Side-chain preferences of a minibinder for a GSKIP domain-containing protein

A glutamate in one loop of the target, approached by lysine, arginine and tyrosine side chains of the starting binder, marks the site examined here. The target is a GSKIP domain-containing protein from Ceratobasidiaceae, possibly a single domain of it, and the binder is a helical miniprotein of 77 residues. All structures and binding effects described below are computed, not measured.

Target sequence: MDPPSLENELVLSLKELSYGVKSSQVLTNGPLAGSKGAPPMATIVMPDDVGITVQVSEKGWQVCDPISHVAAPRRFETLDDLLTEYNAEYAKQRQDALMQKLLAVAAEREPIE

Starting binder sequence: MSEVSKEELLEELIERARKKILENLPPDLAEIVEKMPPEEHEKIYQYYLLGMSIESLMFYIRRYARKKAEEEAKRRQ

The loop glutamate is Glu77, part of an acidic stretch of the target that includes Asp80 and Asp81. The binder's third and fourth helices meet this stretch, and the fourth extends to the target's Glu9, Leu12 and Glu16. Its first helix lies along the target's Lys101 to Arg109. Each variant is made from, and compared with, the best design so far.

Changing lysine 6 to arginine, in the binder's first helix, leaves predicted affinity unchanged. The lysine rests against the target's Leu102, whereas arginine only grazes Leu102 and Met99. A hydrogen bond also appears between binder Glu55 and target Asn8, with no net benefit.

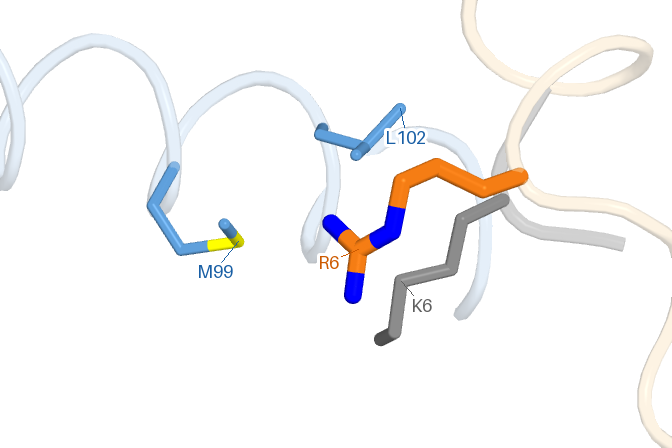
Lysine 6 to arginine near target Met99 and Leu102, with the old side chain in gray, the new one in orange and target residues in blue. Here and below, any dashes link polar atoms that lie close in one sampled model; a bond that most other predictions lack is treated as absent in the text.

With glutamate 55 to aspartate, in the fourth helix, computed binding holds steady. The shorter acid nearly loses contact with the target's Leu12, and binder Arg63 gives up its hydrogen bond to the backbone of target Glu58. Both losses appear tolerable.

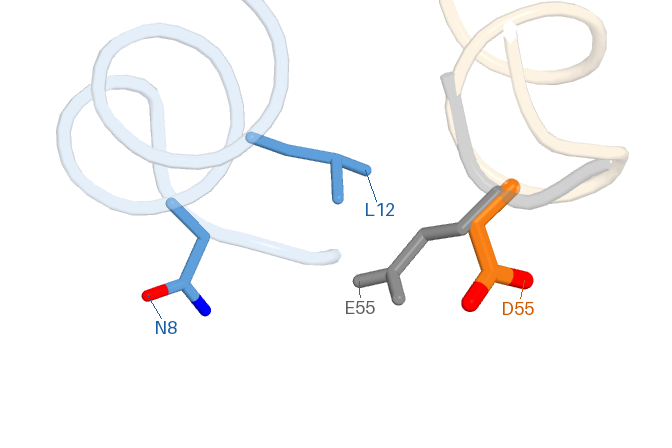
Glutamate 55 to aspartate beside target Asn8 and Leu12.

The predicted effect of phenylalanine 59 to lysine, in the same helix, is neutral. The ring lies against the target's Pro4, Ser5 and Glu9; lysine instead forms a salt bridge with Glu9 and a hydrogen bond to the Pro4 backbone. Along with small rearrangements nearby, these polar contacts may compensate for the lost ring.

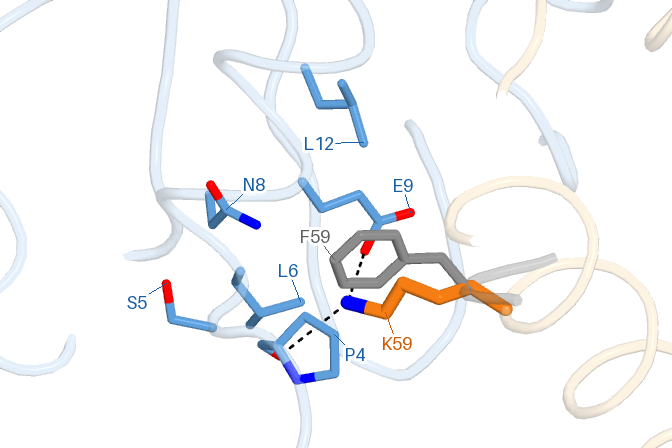
Phenylalanine 59 to lysine among target Pro4, Ser5, Glu9 and Leu12.

Substituting methionine 52 to isoleucine, in the loop before the fourth helix, makes no appreciable difference to predicted affinity. Light contact with the target's Glu16 and Thr78 becomes firmer contact with Glu16 alone, suggesting that either nonpolar shape fits.

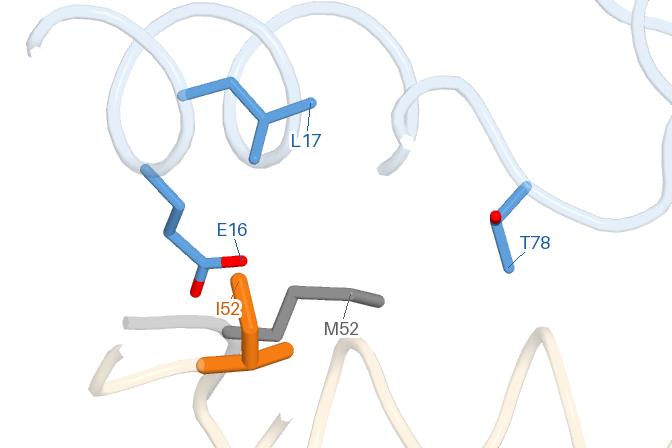
Methionine 52 to isoleucine near target Glu16, Leu17 and Thr78.

Computed binding also stays level for glutamate 55 to alanine. Like aspartate, alanine scarcely reaches the target's Leu12. Since the charge can be removed without penalty, the glutamate probably contributes little overall.

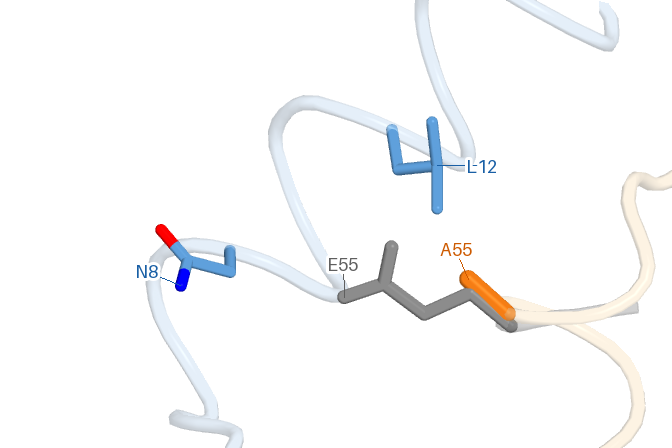
Glutamate 55 to alanine facing target Asn8 and Leu12.

For arginine 16 to lysine, in the first helix, predicted affinity is essentially the same. The salt bridge with the target's Glu108 disappears, and the lysine sits near the like charge of target Arg109. Both changes look unfavorable, so the contacts do not explain the result.

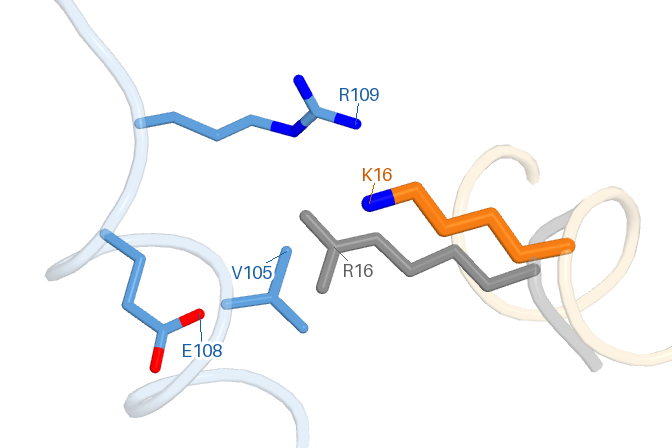
Arginine 16 to lysine near target Val105, Glu108 and Arg109.

Combining glutamate 12 to serine, phenylalanine 59 to tryptophan and lysine 67 to valine makes predicted affinity decrease. In the first helix, serine replaces a salt bridge to the target's Arg109 with a hydrogen bond. In the fourth, tryptophan keeps target Pro4 and Glu9 but exchanges Ser5 for Leu12, and valine abandons the salt bridge to Glu77. Lost charge pairing is a plausible cause, although no substitution can be singled out.

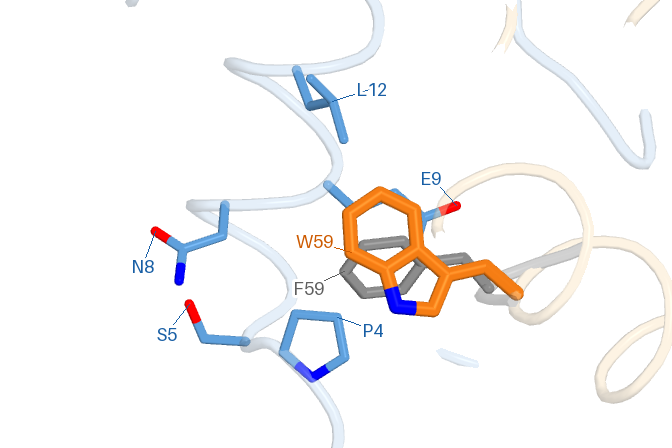
Phenylalanine 59 to tryptophan among target Pro4, Ser5, Glu9 and Leu12.

Arginine 16 to asparagine has a neutral predicted effect. The short amide makes no lasting contact with the target. Together with the lysine result, this suggests that the bridge to target Glu108 is dispensable, as solvent-exposed ion pairs often are.

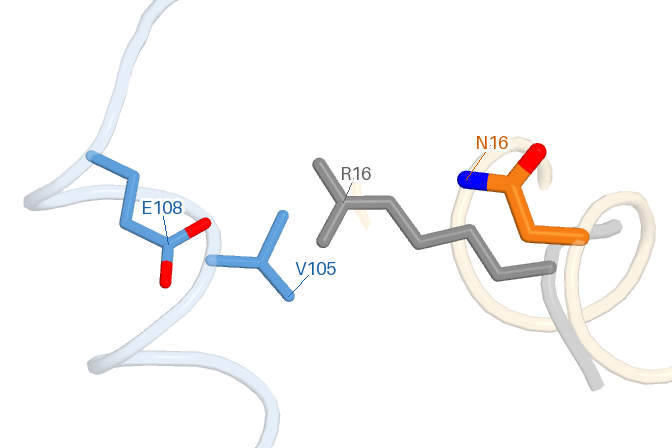
Arginine 16 to asparagine opposite target Val105 and Glu108.

With serine 56 to threonine, in the fourth helix, computed binding goes up, and this variant becomes the best design so far. Both residues form a hydrogen bond with the target's Glu16. Binder Glu55 gains a bond to target Asn8, but that also accompanied arginine 6 without benefit. Threonine's extra methyl group may hold the hydroxyl in place or fill a little space, though the contacts do not establish this.

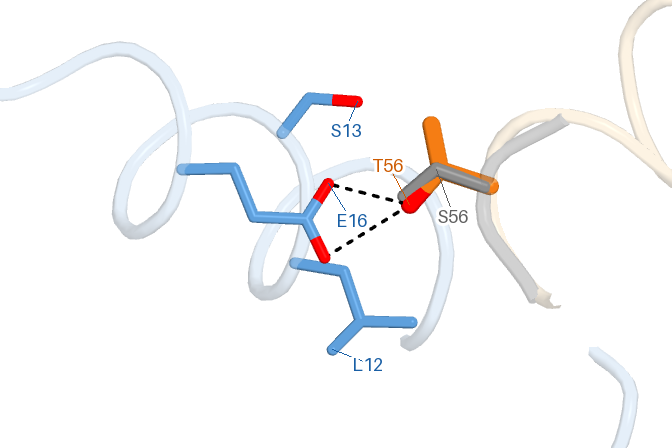
Serine 56 to threonine beside target Leu12, Ser13 and Glu16.

When the substitution is tyrosine 47 to histidine, in the third helix, computed binding goes down. Tyrosine lies across the target's Thr78, Asp80 and Asp81, with hydrogen bonds to Thr78 and Asp81. Histidine bonds to target Asp80 and Arg94 instead, and binder Tyr60 loses its hydrogen bond to target Glu77. The smaller ring seems too short to span the original partners.

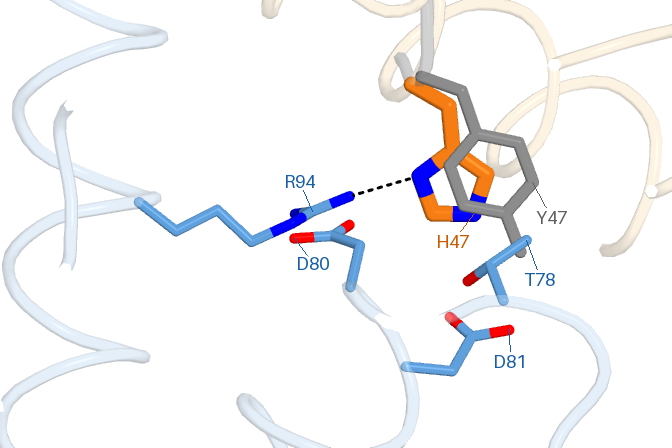
Tyrosine 47 to histidine among target Thr78, Asp80, Asp81 and Arg94.

The predicted effect of methionine 1 to serine, serine 5 to threonine and glutamate 55 to isoleucine together is positive, and all three are carried forward. Positions 1 and 5, in the binder's opening loop, have no stable target contact before or after. Isoleucine gives up the hydrogen bond to target Asn8 but keeps contact with Leu12, offering it a larger nonpolar surface than aspartate or alanine could. That is a likely contribution, though it is not isolated. Elsewhere, binder Lys6 gains contact with target Leu102, and binder Tyr60 loses its bond to target Glu77.

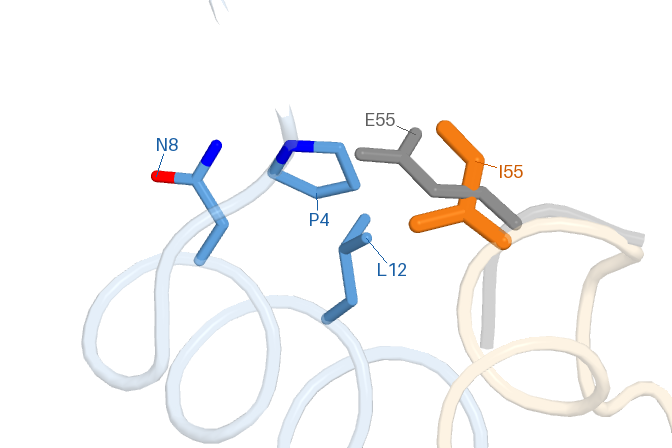
Glutamate 55 to isoleucine near target Pro4, Asn8 and Leu12.

Predicted affinity increases with lysine 67 to arginine, in the fourth helix, giving a new best design so far. Arginine retains the salt bridge to the target's Glu77 and also lies against that residue, while binder Lys43 ceases to pair with it. The broad, flat guanidinium group probably engages this glutamate more fully than lysine's amine does.

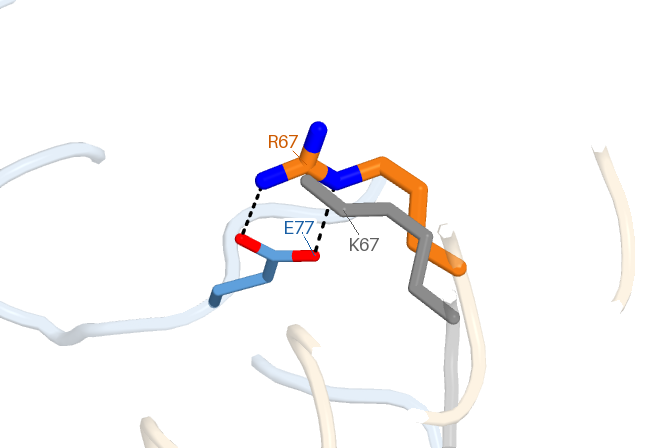
Lysine 67 to arginine next to target Glu77.

A variant joining alanine 30 to lysine, tyrosine 47 to lysine and leucine 49 to valine leaves computed binding about where it was. Position 30, in the second helix, stays off the interface, while valine 49, in the third, makes firmer contact with the target's Lys101. Lysine 47 keeps the hydrogen bond to target Thr78 and forms salt bridges with Asp80 and Asp81, although it nears the positive Arg94 and binder Lys43 loses its own bridge to Asp81. Unlike histidine, lysine reaches tyrosine's partners, which may explain the tolerance, but the other substitutions could mask a cost.

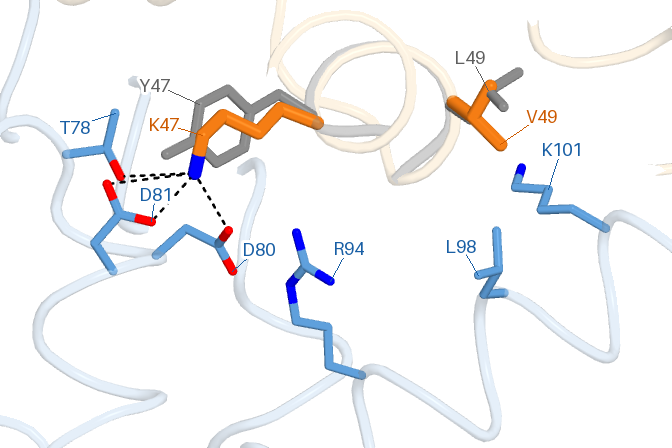
Tyrosine 47 to lysine and leucine 49 to valine near target Thr78, Asp80, Asp81, Arg94, Leu98 and Lys101.

Alanine 73 to leucine, late in the fourth helix, does not shift predicted affinity. Neither side chain engages the target, and a lost contact between binder Val4 and target Arg109 has no evident cost.

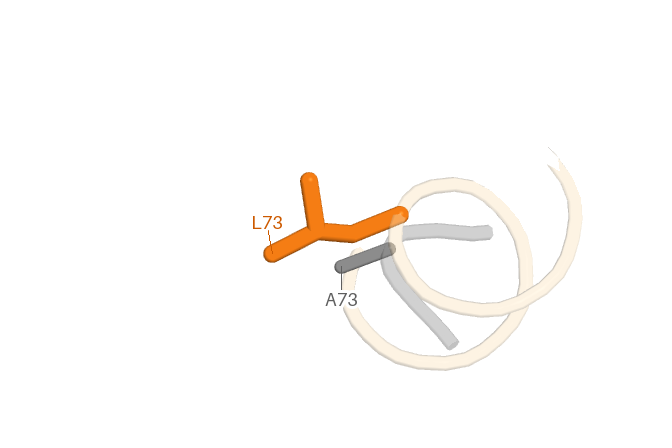
Alanine 73 to leucine, with no target residue close enough to draw.

The charge reversal arginine 18 to glutamate, in the first helix, is likewise neutral for computed binding. The position itself makes no persistent target contact. Binder Arg16 loses target Glu108 and approaches Arg109, again without apparent penalty, while binder Leu49 settles against target Leu98 and Lys101.

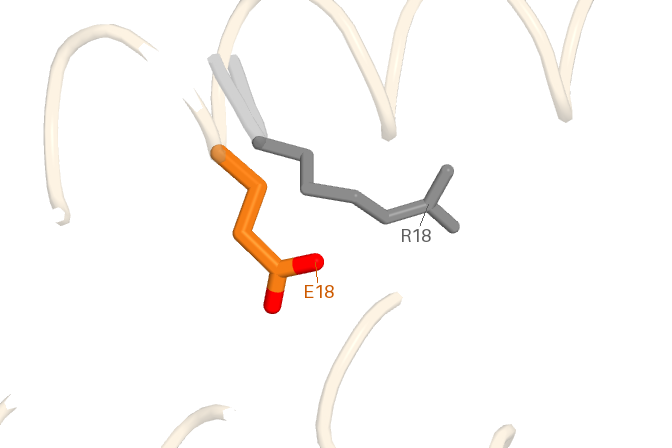
Arginine 18 to glutamate, with no target residue within drawing range.

Taken together, valine 4 to methionine, arginine 16 to lysine and lysine 43 to tyrosine have a negative predicted effect. Methionine only skims the target's Arg109, and lysine 16 loses the bridge to Glu108, a change tolerated earlier. In the third helix, tyrosine 43 trades a salt bridge with target Asp81 for hydrogen bonds to Thr78 and Asp80. Binder Tyr47 meanwhile loses its bonds to target Thr78 and Asp81, so competition between the tyrosines is a possible, unproven cause.

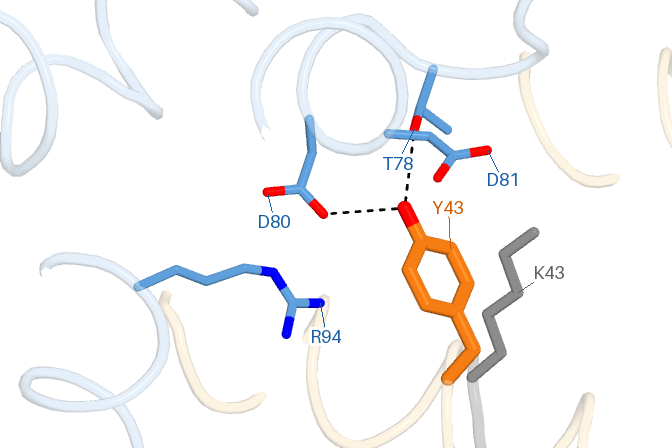
Lysine 43 to tyrosine near target Thr78, Asp80, Asp81 and Arg94.

Predicted affinity decreases sharply with methionine 52 to arginine, tyrosine 64 to lysine and arginine 67 to lysine. Methionine lies against the target's Leu17 and Thr78; arginine leaves Thr78, forms a hydrogen bond with Ser13 and pairs with Glu16 and Asp80. Both fourth-helix lysines form salt bridges with target Glu77, while binder Arg67's close fit against it is lost, as is that of Arg63. The added ion pairs do not explain so large a decline. Partly burying a charge at position 52, crowding positive groups around Glu77 and undoing the earlier gain at position 67 could each contribute.

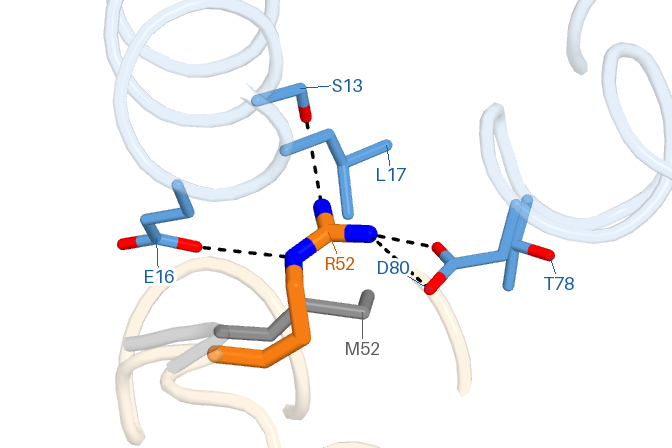
Methionine 52 to arginine among target Ser13, Glu16, Leu17, Thr78 and Asp80.

The best design overall is therefore the variant that introduced arginine 67. It carries methionine 1 to serine, serine 5 to threonine, glutamate 55 to isoleucine, serine 56 to threonine and lysine 67 to arginine. Its predicted affinity is far higher than that of the starting binder, and its interface is modelled with confidence.

Final binder sequence: SSEVTKEELLEELIERARKKILENLPPDLAEIVEKMPPEEHEKIYQYYLLGMSIITLMFYIRRYARRKAEEEAKRRQ

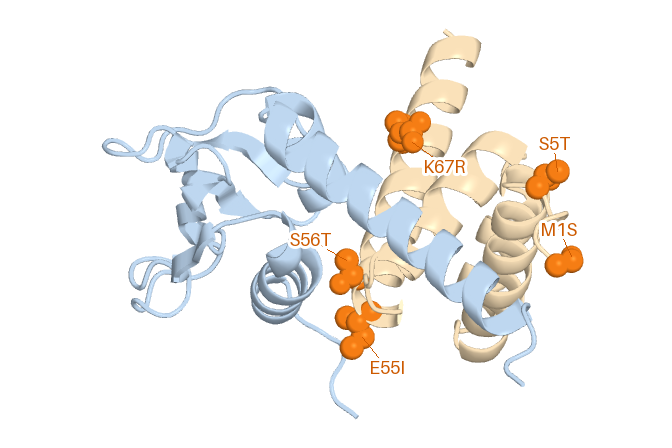
The final complex, with the target in pale blue, the binder in pale orange and side chains that differ from the start as orange spheres.

The predictions favor arginine at binder position 67 against target Glu77, threonine at 56 bonded to target Glu16, and, less certainly, isoleucine at 55 against target Pro4 and Leu12. Position 47 suits a long side chain that reaches target Thr78 and Asp81, such as tyrosine or perhaps lysine. Position 52 accepts nonpolar methionine or isoleucine, and position 59 either phenylalanine or lysine. The modelled interface also rests on residues never varied: binder Arg63 holds target Glu9 and nearby loop backbone, binder Ser53 bonds to target Glu16, and binder leucines 9, 10, 13 and 50 cover the target helix bearing Leu98 and Leu102. Binder positions 6, 16, 18 and 73 tolerate the replacements tried. The predictions argue against histidine at 47 and, on the evidence of combined substitutions only, against removing the charges at 12 and 67, placing a tyrosine at 43 beside Tyr47, or adding positive charges at 52 and 64 simply because the target is acidic there.